The target, a bacterial DUF4357 domain-containing protein: MEEFLENIKLLVNALGFKIFEELRKDQTIEEQIKSTFYINAARGANAKGQMTNEGFVVLRNSEIASSPTNSFPQNLINLRQSLIDDDIISLINDKLIFKEDHLFFSPSAAAAVVMGRSANGLIEWKLNDGTILKSVESDN

The starting binder, a nanobody: QVQLVESGGGLVQPGGRLRLSCAASGFTLPPSIMQWYRQSPGTERELVAAINTKSGRIDYGDSVKGRFTISRDNAKTTVYLEMNSLKPEDTATYYCSAFNLLGLYWGRGTQVTVSS

The site spans a helical stretch of the target (I77, R80, Q81, I84, D85), strand residues S90, L91 and L96, and nearby loops, one carrying D87. Residues are numbered sequentially along each chain, not by an antibody scheme, and mutations are always in the nanobody. All structures and binding outcomes here were computed, not measured.

## Round 1: Q35D + R57E

Nanobody Q35 packed on target L91 and hydrogen-bonded to its backbone, while R57 lay against target D87. Making both acidic was computed to be strongly unfavorable, leaving no reliable pose. Repulsion between E57 and the target's D87 may have contributed.

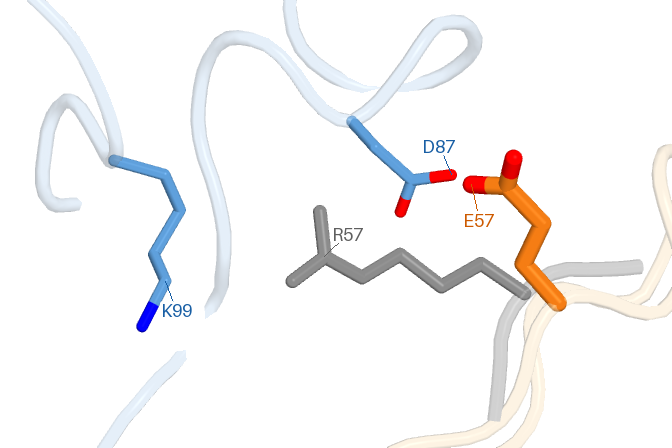
R57E laid onto the earlier pose near target D87 and K99, with the old side chain gray, the new one orange and target residues blue. Dashes in these pictures mark polar contacts in a single prediction; the text goes by what most predictions agree on, which may be fewer bonds.

## Round 2: S32W + I33R

In CDR1, S32 hydrogen-bonded to target Q81, and I33 rested on target I84. Predicted affinity decreased sharply, and no dependable complex emerged. Tryptophan may have been too bulky, or arginine ill suited to a hydrophobic neighbor.

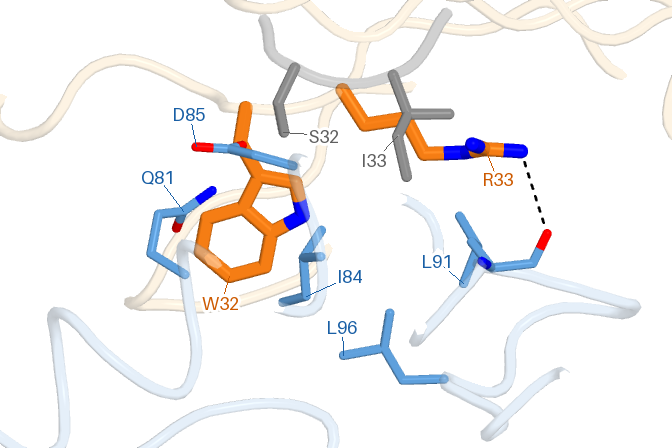
S32W + I33R with target Q81, I84 and D85.

## Round 3: I33L + K54R + L101A

The original residues packed on target I84, D85 and I77, respectively. This variant outperformed the start in silico and became the current lead.

L33 only grazed the target, R54 added a salt bridge to D85, and A101 packed on I77, R80 and Q81, with its backbone hydrogen-bonding to the latter two. Nanobody L29 and P30 also reached target Q81, while Q35 lost its hold on target L91. A smaller residue 101 may have let CDR3 approach the helix more closely, though no mutation was isolated.

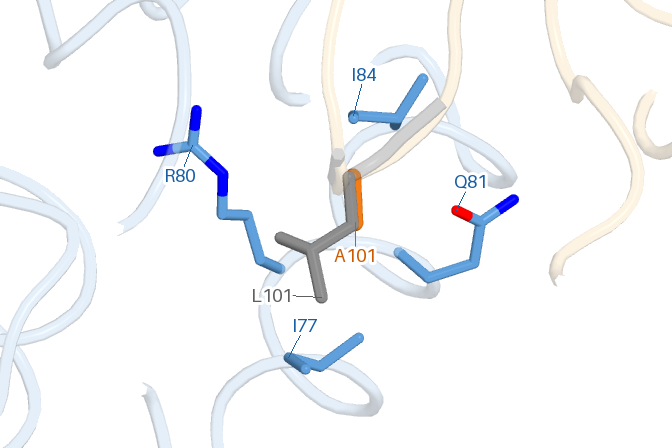
L101A, with the old binder laid onto the new pose, beside target I77, R80 and Q81.

## Round 4: S32T + R54S + N100G

S32 now hydrogen-bonded to target Q81 and D85, R54 paired with D85, and N100 brushed Q81 and I84. The combination was predicted to be highly deleterious and gave no trustworthy pose. Crowding at 32, a lost charge pair or a floppier CDR3 could each have contributed.

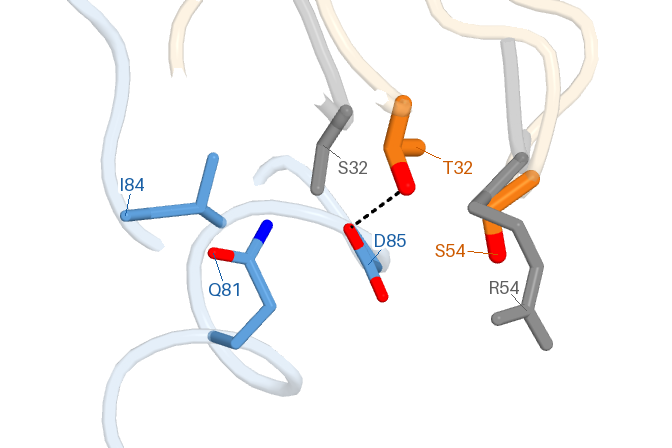
S32T + R54S with target Q81, I84 and D85.

## Round 5: S32R + L102Y + G103I

Besides S32 at the helix, this round changed L102, which packed on target I77, and G103, which skimmed target S66. The variant badly underperformed in silico and could not be placed with confidence. All three side chains grew, suggesting crowding.

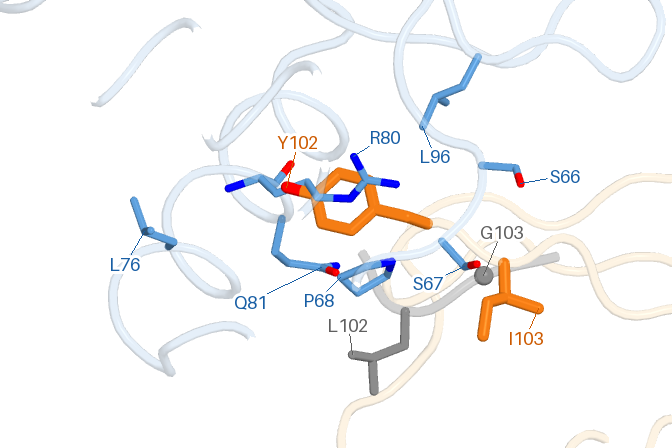
L102Y + G103I laid onto the earlier pose near target S66, P68 and R80.

## Round 6: L33V

L33 made only glancing contact with target S90 and L91. With valine, predicted affinity increased, and the mutation was kept.

V33 itself just grazed target I84, but nanobody F99 gained packing on target L91. The shorter side chain may have made room for that ring.

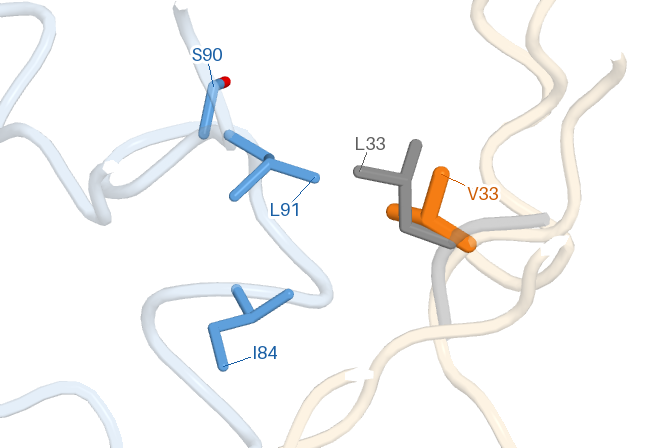
L33V with target I84, S90 and L91.

## Round 7: A101L

A101 sat against target I77, R80 and Q81, its backbone bonded to R80 and Q81. Restoring leucine was computed to be very unfavorable, and no convincing pose remained. The starting design had accommodated leucine, so the closer fit adopted since then probably left no room for it.

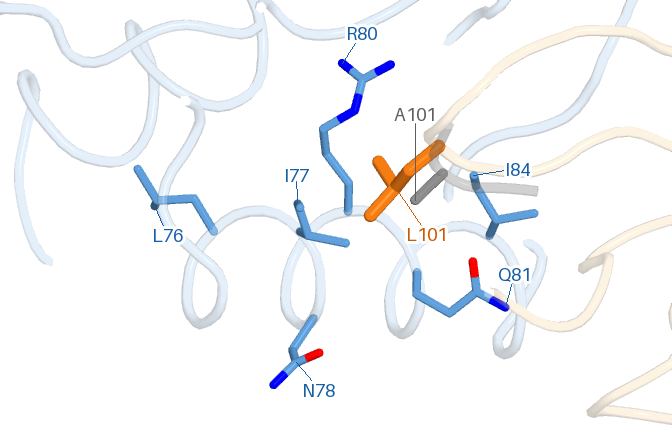
A101L laid onto the earlier pose near target I77, R80 and Q81.

## Round 8: P31L + M34L + R54A

P31 and M34 had no persistent target contact, and R54 by now only packed on target D85. The trio was predicted to be beneficial and became the current lead.

Neither leucine engaged the target, and A54 still packed on D85. The contacts do not explain the gain, but a positive charge at 54 appeared dispensable.

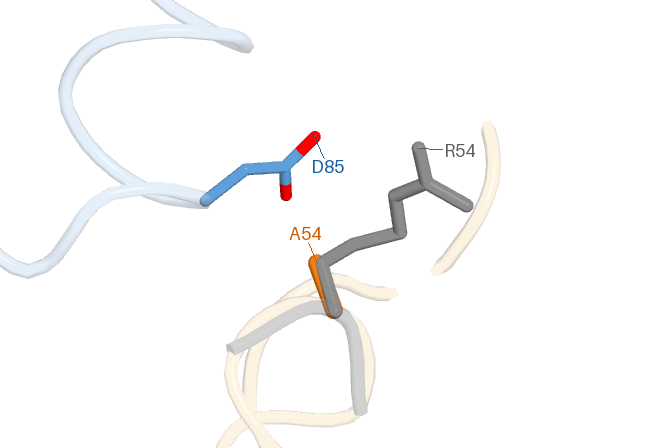
R54A beside target D85.

## Round 9: N52Y + A54G + L102I

N52 hydrogen-bonded to target D87 and to the backbone of I84 and D85. A54 packed on target D85, and L102 on I77. Predicted affinity decreased steeply.

Y52 lay against D87 without those hydrogen bonds, nanobody S55 lost its own bond to D87, and G54 and I102 made only faint contact. Dismantling CDR2's polar network is a likely contributor.

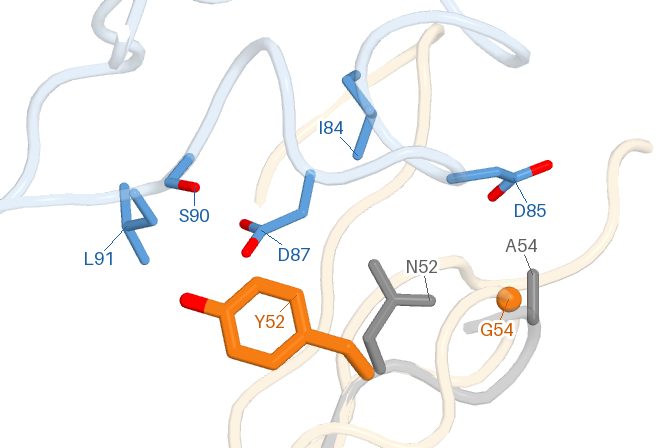
N52Y + A54G with target I84, D85 and D87.

## Round 10: F99Y + G103D

F99 packed on target I84, S90, L91 and L96, while G103 skimmed target S66. The pair was computed to be favorable, and both mutations were carried forward.

Y99 kept the packing on I84, L91 and L96 and added a hydrogen bond to the L91 backbone. D103 still only brushed S66. Tyrosine's hydroxyl, which can reach a polar backbone beside a hydrophobic patch, is the likelier explanation, though it was not tested alone.

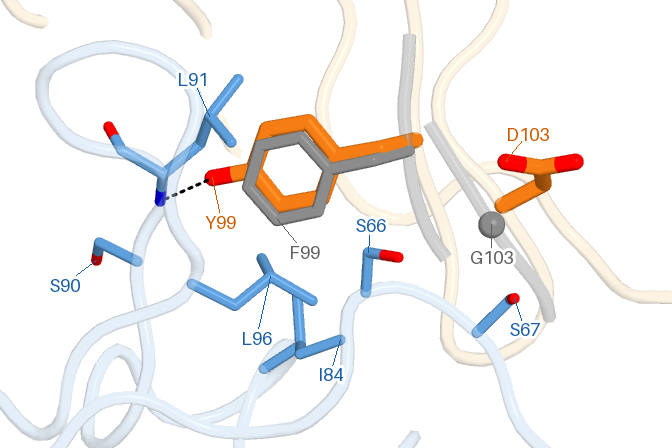
F99Y + G103D with target S66, I84, L91 and L96.

## Round 11: L29H + A101L + L102H

L29 packed on target I77 and Q81, A101 held R80 and Q81, and L102 rested on I77. The variant fell far below the current lead in silico, with no credible pose. A101L alone had been enough for that in round 7, so the histidines cannot be judged.

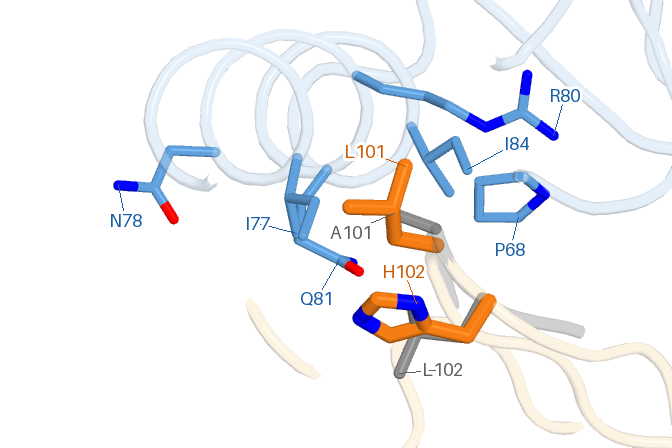
A101L + L102H with target P68, I77, R80 and Q81.

## Round 12: P30V + L102Y

P30's backbone hydrogen-bonded to target Q81, and L102 lay on target I77. Replacing them was predicted to be severely deleterious, and the pose became uncertain. Proline may have held CDR1 in shape, or tyrosine may have fitted poorly against I77.

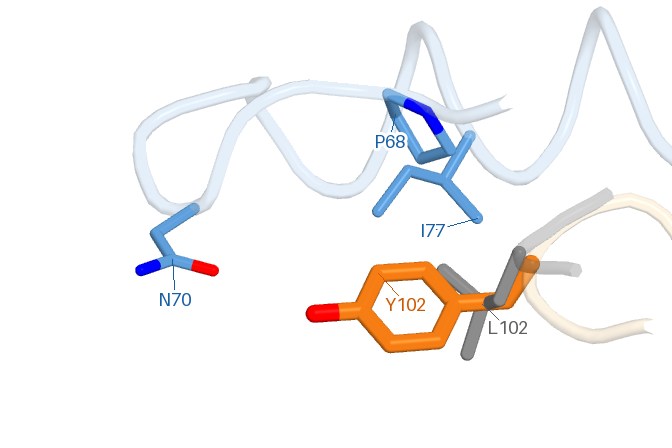
L102Y with target P68, N70 and I77.

## Round 13: N52R

N52 bonded to target D87 and the backbone of I84 and D85, and also packed on D85. Arginine underperformed it in silico.

R52 and nanobody R57 both formed salt bridges with target D87, and R52 hydrogen-bonded to target S90. However, the bonds to the target backbone vanished, as did S55's bond to D87. As with tyrosine, a larger residue apparently could not reproduce asparagine's short-range geometry, even with a complementary charge.

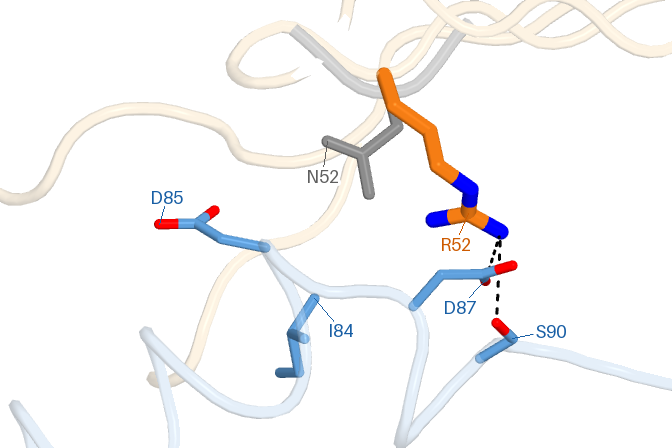
N52R with target I84, D85, D87 and S90.

## Round 14: A101I + L102N + D103G

These CDR3 residues met target R80 and Q81, I77 and, faintly, S66, respectively. A large decrease in predicted affinity followed.

I101 packed on R80, Q81 and I84 but lost the backbone bond to R80. N102 merely grazed P68 and I77, G103 had no lasting contact, and nanobody Y99 slipped off target L96. Extra bulk at 101 and lost hydrophobic contact at 102 may both have loosened the loop.

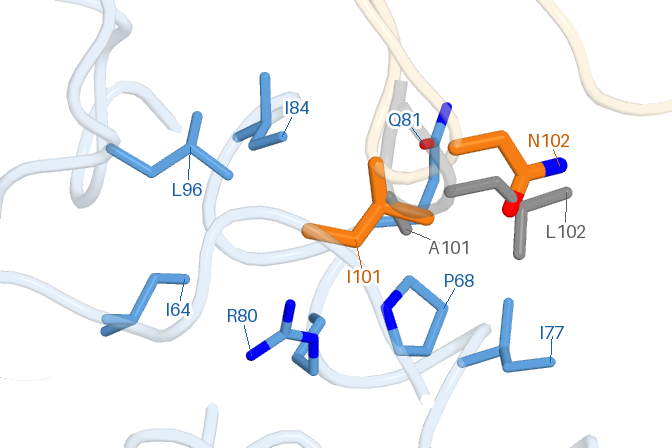
A101I + L102N with target P68, I77, R80 and Q81.

## Round 15: A101L

This mutation returned on the newer lead, where A101 still packed on and bonded to target R80 and Q81. It was again computed to be strongly unfavorable, without a reliable pose, consistent with a tight space against the helix.

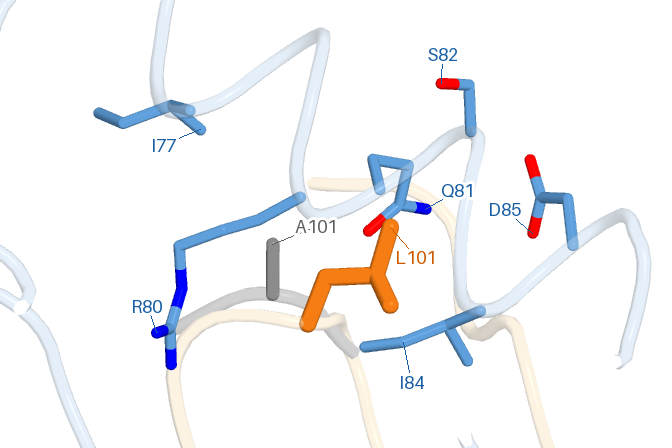
A101L laid onto the earlier pose near target R80, Q81 and I84.

## Round 16: A54K + Y99S + L104F

A54 touched target D85, Y99 covered I84, L91 and L96, and L104 packed on L91. Predicted affinity decreased greatly, and no well-defined complex formed. Lysine had been tolerated at 54 in the starting design, so losing the ring at 99 or adding one at 104 seems the likelier cause.

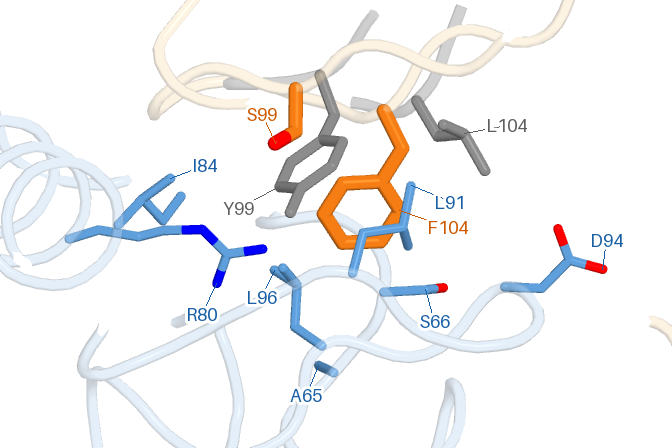
Y99S + L104F with target I84, L91 and L96.

## The resulting design

The best design came from round 10 and carried P31L + I33V + M34L + K54A + F99Y + L101A + G103D. It far outperformed the start in silico, with a confidently modelled interface.

Its sequence: QVQLVESGGGLVQPGGRLRLSCAASGFTLPLSVLQWYRQSPGTERELVAAINTASGRIDYGDSVKGRFTISRDNAKTTVYLEMNSLKPEDTATYYCSAYNALDLYWGRGTQVTVSS

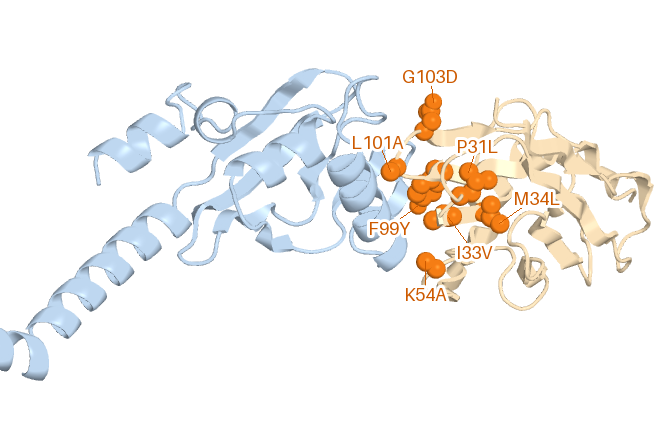
The final complex, target pale blue and binder pale orange, with side chains that differ from the start as orange spheres.

## What this target wants

The predictions favor a close fit along the target helix. Nanobody A101 packs on target R80 and Q81 and bonds to them through its backbone, leucines at 29 and 102 cover target I77, and P30 and S32 hydrogen-bond to target Q81. Next door, the target's I84, L91 and L96 patch suits an aromatic at 99, probably best a tyrosine that also bonds to the L91 backbone. Nanobody L104 adds packing on L91, and valine is preferred to leucine at 33.

Around the target's acidic D85 and D87, the predictions favor short polar side chains, N52 and S55, with R57 alongside and alanine sufficient at 54.

The clearest things to avoid are leucine at 101 in this close fit and arginine at 52, even though it adds a salt bridge. Enlarging S32, replacing L102, shrinking Y99 and putting an acid at 57 also look risky, but these were tested only alongside other mutations.